# An antibody against the charged face of a Paenibacillus regulator

The surface this antibody covers runs from the end of one helix, through a short loop and into the next helix, and it is rich in arginine and lysine. It belongs to a Paenibacillus transcriptional regulator with an XRE-family helix-turn-helix domain.

Target sequence: MNLNLKEVGKRIRLVRKSRYRTAKAFSEFLGLSERHIHNIESGKNLPSFEILAQITNEFHVTIDFILFGQKRGLVYEENWDALLNTFNSLSPDGRQTLFHIAKELLRLENKITGGNSE

Starting antibody Fv: VH: EVQLVESGGGLVQPGRSLRLSCTASGFTFSDYPFSWVRQAPGKGLEWVAEIYNKEANYHTEYAESVKGRFTISRDDSKSIVYLQMNSLRTEDTALYYCTRVAIEYVPEKNGPAYFMDVWGKGTTVTVSS VL: DIQMTQSPSSVSASVGDRVTITCRASQSVGEDLNWYQQKPGKAPKLLIYAADVLHSGVPSRFSGSGSGTDFTLTISSLQPEDFASYFCQQDEGSTMTFGGGTKVEME

Here is the predicted structure of the unmutated complex.
Amino acid sequence: MNLNLKEVGKRIRLVRKSRYRTAKAFSEFLGLSERHIHNIESGKNLPSFEILAQITNEFHVTIDFILFGQKRGLVYEENWDALLNTFNSLSPDGRQTLFHIAKELLRLENKITGGNSE
Amino acid sequence: EVQLVESGGGLVQPGRSLRLSCTASGFTFSDYPFSWVRQAPGKGLEWVAEIYNKEANYHTEYAESVKGRFTISRDDSKSIVYLQMNSLRTEDTALYYCTRVAIEYVPEKNGPAYFMDVWGKGTTVTVSS
Amino acid sequence: DIQMTQSPSSVSASVGDRVTITCRASQSVGEDLNWYQQKPGKAPKLLIYAADVLHSGVPSRFSGSGSGTDFTLTISSLQPEDFASYFCQQDEGSTMTFGGGTKVEME
Repeated sequence: MNLNLKEVGKRIRLVRKSRYRTAKAFSEFLGLSERHIHNIESGKNLPSFEILAQITNEFHVTIDFILFGQKRGLVYEENWDALLNTFNSLSPDGRQTLFHIAKELLRLENKITGGNSE
Repeated sequence: EVQLVESGGGLVQPGRSLRLSCTASGFTFSDYPFSWVRQAPGKGLEWVAEIYNKEANYHTEYAESVKGRFTISRDDSKSIVYLQMNSLRTEDTALYYCTRVAIEYVPEKNGPAYFMDVWGKGTTVTVSS
Repeated sequence: DIQMTQSPSSVSASVGDRVTITCRASQSVGEDLNWYQQKPGKAPKLLIYAADVLHSGVPSRFSGSGSGTDFTLTISSLQPEDFASYFCQQDEGSTMTFGGGTKVEME
């Protein structure tokens, strides 16, 4: 499996831009040089495991997302945690009902938008 | 109504100081970065300084022409942005705008964009020898 | 600092004309490029962000294009209210530099 350094750099840049407009601001936050951040984001360098750990901990993303684009832990929105907590608090019957409602809503949205999600 | 109102401009001699204020209303002040942009008479726009919000640890950036002389700051409890201008020069003469910096996720670009979506009317600073 | 070179510095045009304004960055800014309109005596107003996304309420006759170093603002059919100055601005660098501006004036 080949690591795509340009895509890794783009995902780090994406995560950075959610909070820091500039590589300079991000470098000061991480305690690194601005050049080091530019090299990582452009794909010239692979970030160290320590840098990856800092980014994933602070921005609540996973190493799988940063390295490979896996979206399982990509977004932590305020309502996402609340939705998961609600789902986990439901009975088995309640969970199944919520799941069917969610699937039906997705089906209806796909009809309206032309249905071309994955 | 979303609004930014600048004050504190005036006529000063070179080498002196002024402090500009920008009072914000109509939105959650603490969610936004802010900047100052100036415009000399008959000239274009020149970005001066930026201050980030609390989430980005109030990080600041400055144009090279003002670095070391100007300080941007903010008071989230009062919804005010400040620009402390020391060691003023004649070339600092301009209309000074306060701006709100917006951050918007752009799905087609798969990422955030930054732009100045709210501008004040500006406050005039004149530095004359 | 990333230098922004804007051309032309002025253009004389008539209502209905297609007007094209260009902006060149001294180094790549990706798509991190905004356009602002400024009428005399008024504060600037955002037109376009992220190179080609129209800000809310901006007429569809305005469009933006480009990436990297070369960017274009186009007004497809100039209206009387479009006589103004236009500025590009990059937000990739540590500073948010503006182009020198283009004044669009009545012929």

All structures and binding effects here are computed, not measured. Residues are numbered sequentially along each chain, without an antibody numbering scheme. Each design is made from the best one so far, called the reference, and compared with it.

## Heavy CDR2 and light CDR3 around the target's loop

The first design changes heavy Ala56 to Trp. The alanine rests against target Tyr20. The bottom line is much poorer predicted binding, so the starting antibody remains the reference. The complex cannot be modelled reliably, but a likely explanation is that a space suited to a methyl group cannot hold an indole ring.

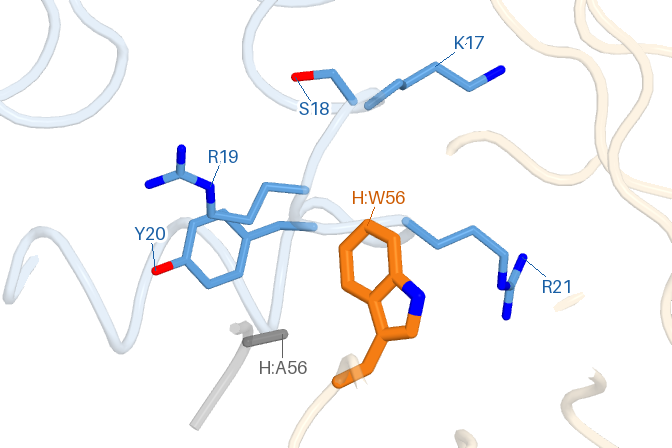
Heavy Ala56 to Trp beside target Arg19, Tyr20 and Arg21, with the old side chain in gray, the new one in orange and the target's residues in blue. Dashes in these pictures mark polar contacts in a single prediction; a bond that most other predictions lack is treated as absent in the text.

Next come heavy Tyr58 to Leu and light Ser94 to Ala. The tyrosine has no consistent partner on the target, while the serine's backbone hydrogen-bonds to target Arg21. Predicted affinity stays about level with the reference, and neither replacement is kept. In a shifted pose, Ala94 retains that bond and touches target Lys24, while heavy Tyr52 loses its bond to the Arg21 backbone. The bond at position 94 probably survives because it needs no serine hydroxyl.

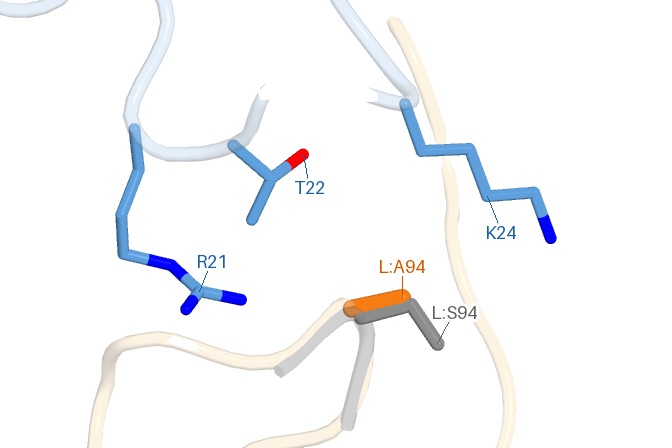
Light Ser94 to Ala near target Arg21, Thr22 and Lys24, with the old binder overlaid on the new pose.

Light Met96 to Gln puts a polar group on a side chain that lies against target Arg21. The predicted effect on binding is negligible, and methionine stays. Glutamine still touches Arg21, and as the pose adjusts, light Asp91 gains a salt bridge to it while heavy Glu61 nears the like-charged target Glu28. Glutamine's similar length may make it an adequate stand-in.

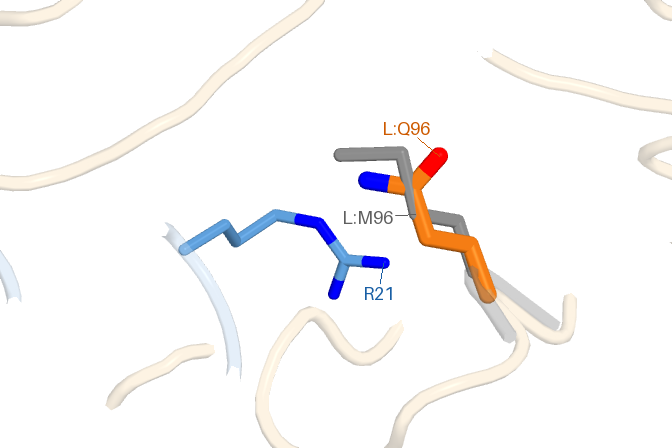
Light Met96 to Gln beside target Arg21, with the old binder overlaid on the new pose.

Heavy Tyr52 to Trp enlarges a ring that contacts target Tyr20, Arg21 and Ala25 and hydrogen-bonds to the backbone of Arg21 and Thr22. The result is poorer predicted binding, so tyrosine stays. Tryptophan keeps only the packing against Arg21, the antibody shifts, and heavy His59 no longer rests on target Glu28. The site appears to suit tyrosine's size and hydroxyl.

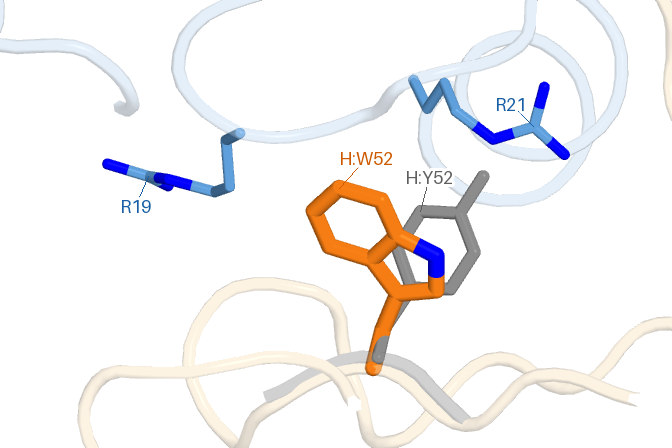
Heavy Tyr52 to Trp near target Arg19 and Arg21, with the old binder overlaid on the new pose.

Heavy Asn57 to Asp is paired with light Asp91 to Asn. Asn57 only grazes target Tyr20 and Phe29, and Asp91 bonds through its backbone to target Arg21. Modelled affinity is essentially retained, and the reference stands. Asp57 still brushes Tyr20, Asn91 keeps the backbone bond, and heavy Pro112 gains a backbone bond to target Lys17. Neither original side chain seems to contribute much directly.

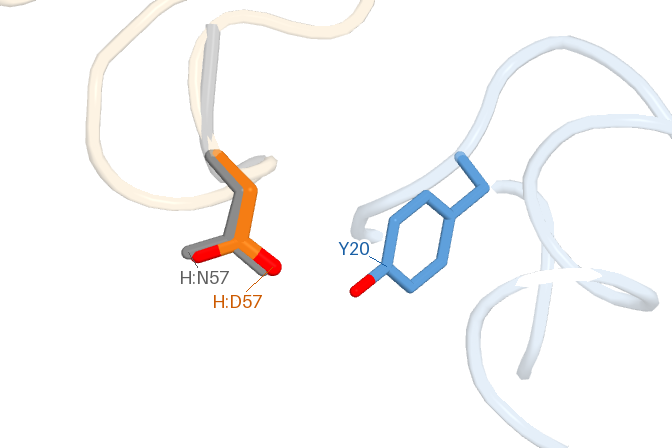
Heavy Asn57 to Asp beside target Tyr20, with the old binder overlaid on the new pose.

## The CDR3 loops at target Lys17 and Arg21

Heavy Asn110 to Val comes with heavy Tyr114 to Leu. Asn110 just reaches target Leu14, whereas Tyr114 lies against target Lys17 and Arg21 and hydrogen-bonds to the Lys17 backbone. The pair is predicted to be strongly unfavorable and is dropped. No dependable pose emerges. Losing the tyrosine's ring and hydroxyl is a plausible cause, though this design cannot separate the replacements.

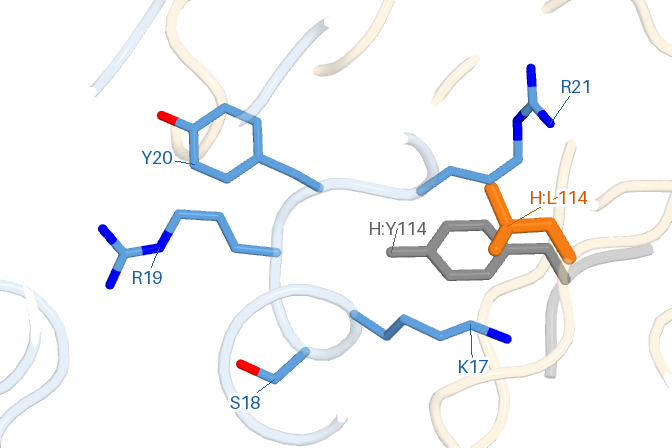
Heavy Tyr114 to Leu near target Lys17 through Arg21, with the variant overlaid on the earlier pose.

Another design combines heavy Tyr114 to Ser with light Thr95 to Lys, where the threonine makes only glancing contact with target Arg21. Predicted binding is poorer, and the reference holds. Again the pose is uncertain. Serine may be too short to do the tyrosine's work, the lysine may repel Arg21, or both.

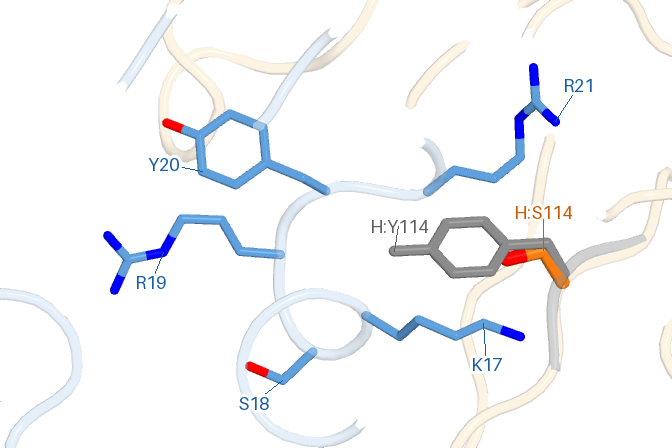
Heavy Tyr114 to Ser near target Lys17 through Arg21, with the variant overlaid on the earlier pose.

## Acidic side chains facing the target's arginines

Heavy Glu55 to Tyr replaces an acid that lies along target Arg19 and forms a salt bridge with it. Predicted affinity is about the same, so glutamate stays. Tyrosine still packs against Arg19, perhaps compensating for the lost charge pairing. The pose also moves, bringing heavy Glu61 near target Glu28 and breaking heavy Tyr52's bond to the target Arg21 backbone.

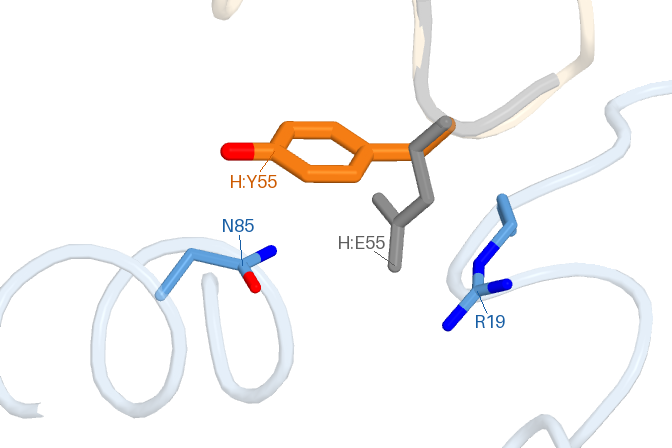
Heavy Glu55 to Tyr with target Arg19 and Asn85, with the old binder overlaid on the new pose.

Heavy Glu50 to Asp shortens the acid paired with target Arg21, while light Asp32 to Glu lengthens the one paired with target Arg13 and Lys17. Together they have little predicted effect and are not kept. The salt bridges survive a shift in pose. Heavy Tyr52 bonds to Arg21's side chain instead of its backbone and leaves target Tyr20 and Ala25. Charge may matter more than exact reach for these acids, since their partners are long and flexible.

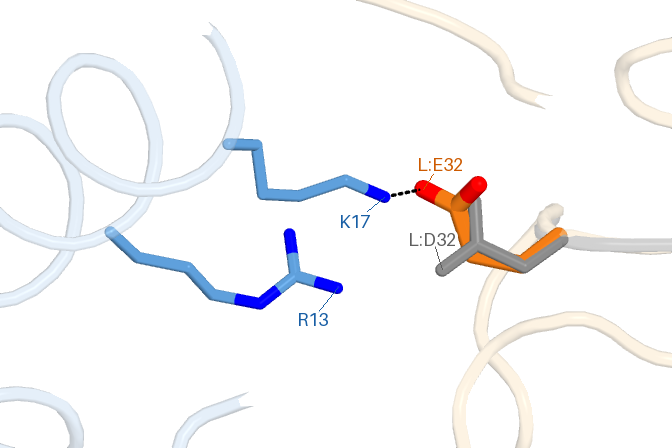
Light Asp32 to Glu beside target Arg13 and Lys17, with the old binder overlaid on the new pose.

## Packing around target Arg21

Heavy Tyr114 to Asn and light Met96 to Asp both alter side chains that rest on target Arg21. The upshot is poorer predicted binding, and both are set aside. Asn114 touches Arg21 but loses target Lys17, and Asp96 makes no lasting contact. In the shifted pose, light Ser94 loses its bond to Arg21, while heavy Ala56 reaches target Arg19 and heavy Glu61 bonds to target Thr22 and Ala25. Those gains apparently fail to cover the losses.

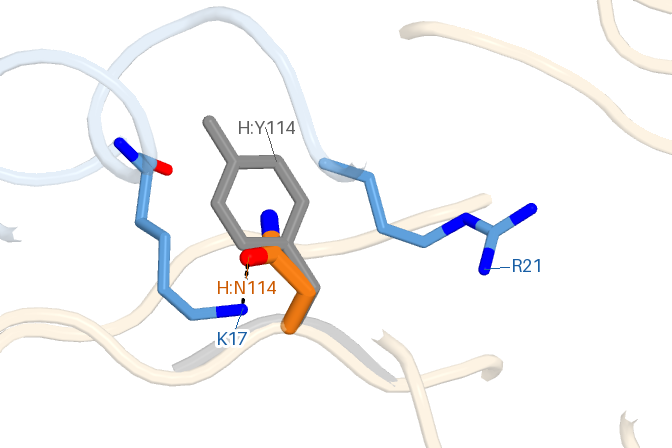
Heavy Tyr114 to Asn beside target Lys17 and Arg21, with the old binder overlaid on the new pose.

Heavy Tyr114 to Thr changes only the residue spanning target Lys17 and Arg21. Predicted affinity falls below the reference, so tyrosine stays. Threonine touches Arg21 but neither packs against Lys17 nor bonds to its backbone, although heavy Ile103 gains contact with target Ser18. A need for tyrosine's long aromatic reach and terminal hydroxyl would fit the leucine, serine and asparagine designs too.

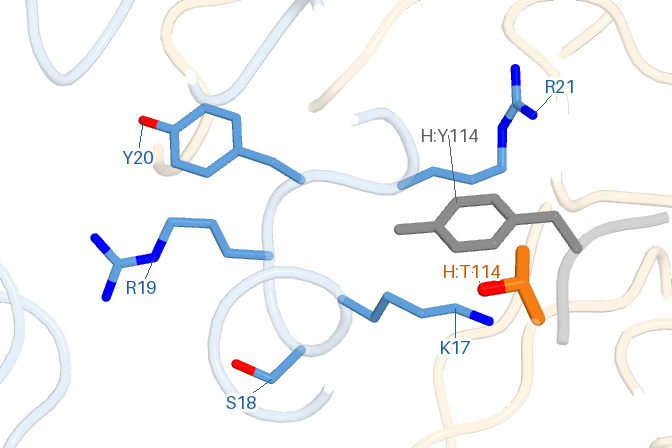
Heavy Tyr114 to Thr near target Lys17 through Arg21.

## Heavy CDR1 and CDR2 from target Arg19 to Glu28

Heavy Glu55 to Trp is combined with heavy His59 to Ile. Glu55 pairs with target Arg19, while His59 contacts target Ala25 and Glu28 and hydrogen-bonds to the latter. The prediction is unfavorable, and the reference is unchanged. In a shifted pose, Trp55 lies against Arg19 and Ile59 against target Tyr20 and Ala25, but the salt bridge and the Glu28 bond are gone, as is heavy Tyr52's bond to the target Arg21 backbone. Hydrophobic contact seems a poor substitute for these polar interactions taken together.

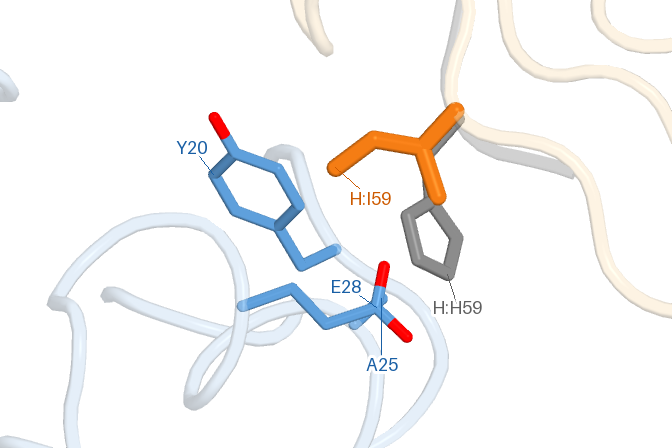
Heavy His59 to Ile near target Tyr20, Ala25 and Glu28, with the old binder overlaid on the new pose.

Heavy Pro33 to Tyr changes a CDR1 residue with no regular target contact. The bottom line is improved predicted binding, and this design becomes the reference. Tyr33 hydrogen-bonds to the backbone of target Arg19, spanning a gap that proline cannot. That bond probably outweighs the costs of the accompanying shift: heavy Tyr52 and His59 lose packing against target Arg21 and Glu28, respectively, and heavy Glu61 approaches Glu28.

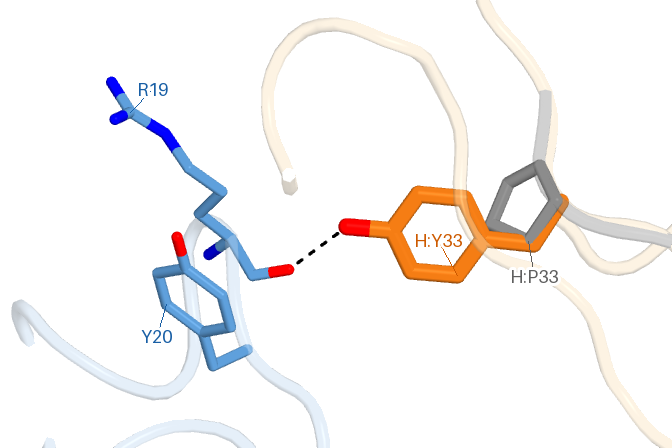
Heavy Pro33 to Tyr beside target Arg19 and Tyr20, with the old binder overlaid on the new pose.

## Along the target helix from Arg13 to Ser18

Light Gly30 to Lys adds a side chain at a CDR1 position that has no steady hold on the target. Predicted affinity improves, and Lys30 joins heavy Tyr33 in the reference. The lysine packs against target Arg13 despite their like charges, which nearby light-chain acids may offset. Elsewhere, heavy Glu50 gains packing against target Arg21 and heavy Tyr52 bonds to target Thr22, while heavy Asn57 loses a bond to target Tyr20. The contacts do not settle which change matters most.

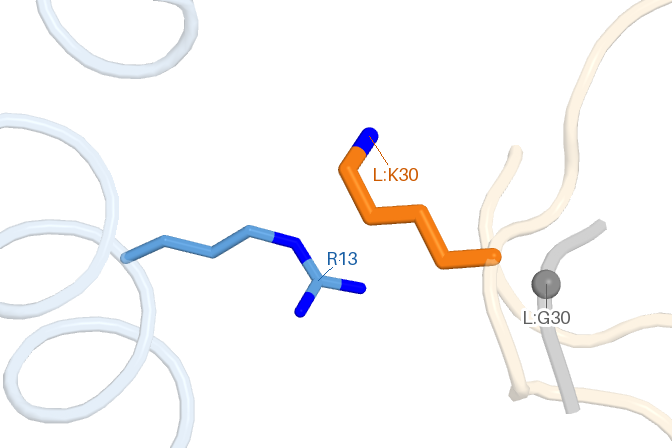
Light Gly30 to Lys beside target Arg13.

Heavy Gly111 to Ile is paired with light Ser94 to Ala. The glycine skims target Leu14, and in this reference the serine touches target Lys24 and bonds through its backbone to target Arg21. The pair is predicted to be favorable, and both replacements are carried forward. Ile111 lies across target Arg13, Leu14 and Lys17, while Ala94 keeps its backbone bond but leaves Lys24. Heavy Pro112 also reaches Leu14, and heavy Tyr33 bonds to the Arg21 backbone. Added nonpolar packing along the helix is a plausible reason, although neither replacement is tested alone.

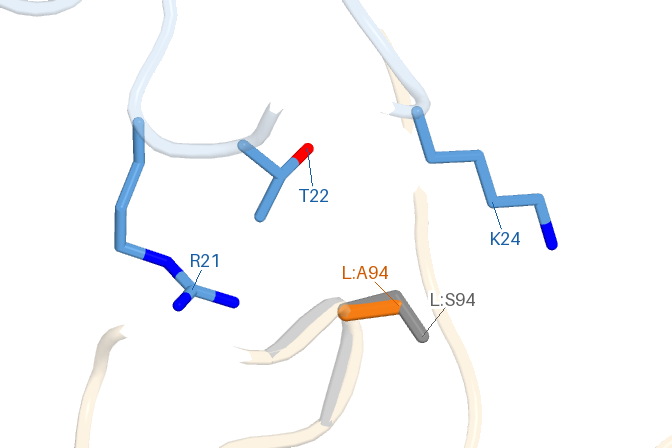
Light Ser94 to Ala near target Arg21, Thr22 and Lys24, with the old binder overlaid on the new pose.

Heavy Ile103 to Lys puts a charge on a CDR3 residue resting against target Ser18. Predicted binding is essentially unaffected, and isoleucine stays. Lysine keeps the contact and adds a hydrogen bond to the Ser18 backbone, which may only repay the cost of taking its charge partly out of water.

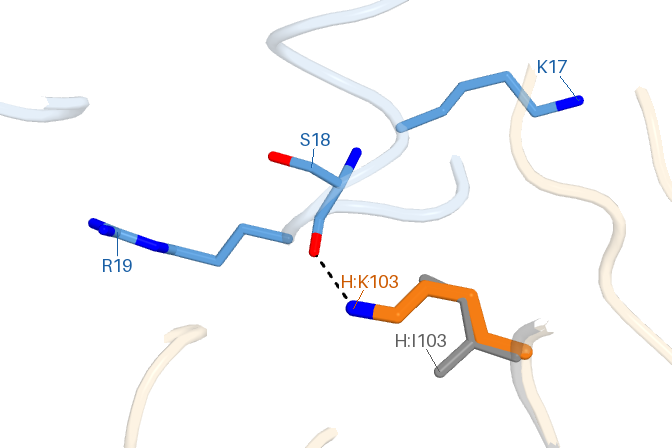
Heavy Ile103 to Lys near target Lys17, Ser18 and Arg19.

## The whole interface

The best design in the series carries heavy Pro33 to Tyr, heavy Gly111 to Ile, light Gly30 to Lys and light Ser94 to Ala. Its predicted binding is far better than the starting antibody's, and its interface is modelled with confidence.

Its sequence: VH: EVQLVESGGGLVQPGRSLRLSCTASGFTFSDYYFSWVRQAPGKGLEWVAEIYNKEANYHTEYAESVKGRFTISRDDSKSIVYLQMNSLRTEDTALYYCTRVAIEYVPEKNIPAYFMDVWGKGTTVTVSS VL: DIQMTQSPSSVSASVGDRVTITCRASQSVKEDLNWYQQKPGKAPKLLIYAADVLHSGVPSRFSGSGSGTDFTLTISSLQPEDFASYFCQQDEGATMTFGGGTKVEME

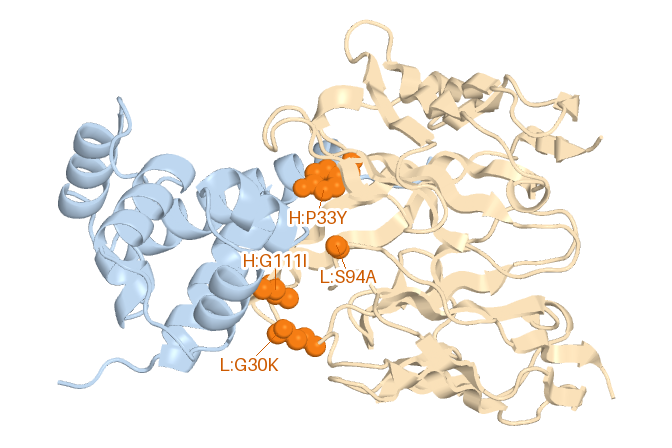
The whole final complex, with the target in pale blue, the binder in pale orange and the side chains that differ from the start as orange spheres.

The predictions favor a binder that meets this target's basic residues with acids: heavy Glu50 at target Arg21, and light Glu31, Asp32 and Glu92 around target Arg13, with Asp32 also reaching target Lys17. Either acid length appears acceptable at heavy 50 and light 32. Light CDR3 holds Arg21 largely through its backbone and tolerates modest changes at positions 91, 94 and 96.

They also favor tyrosines at heavy 33, 52 and 114, each reaching the target's backbone at the end of the helix or in the loop. Along the helix, the best design adds packing from a hydrophobic side chain at heavy 111 and a lysine at light 30.

The changes to avoid, by these predictions, are great bulk at heavy 56, tryptophan at heavy 52, smaller side chains at heavy 114, and making heavy 55 and 59 hydrophobic together.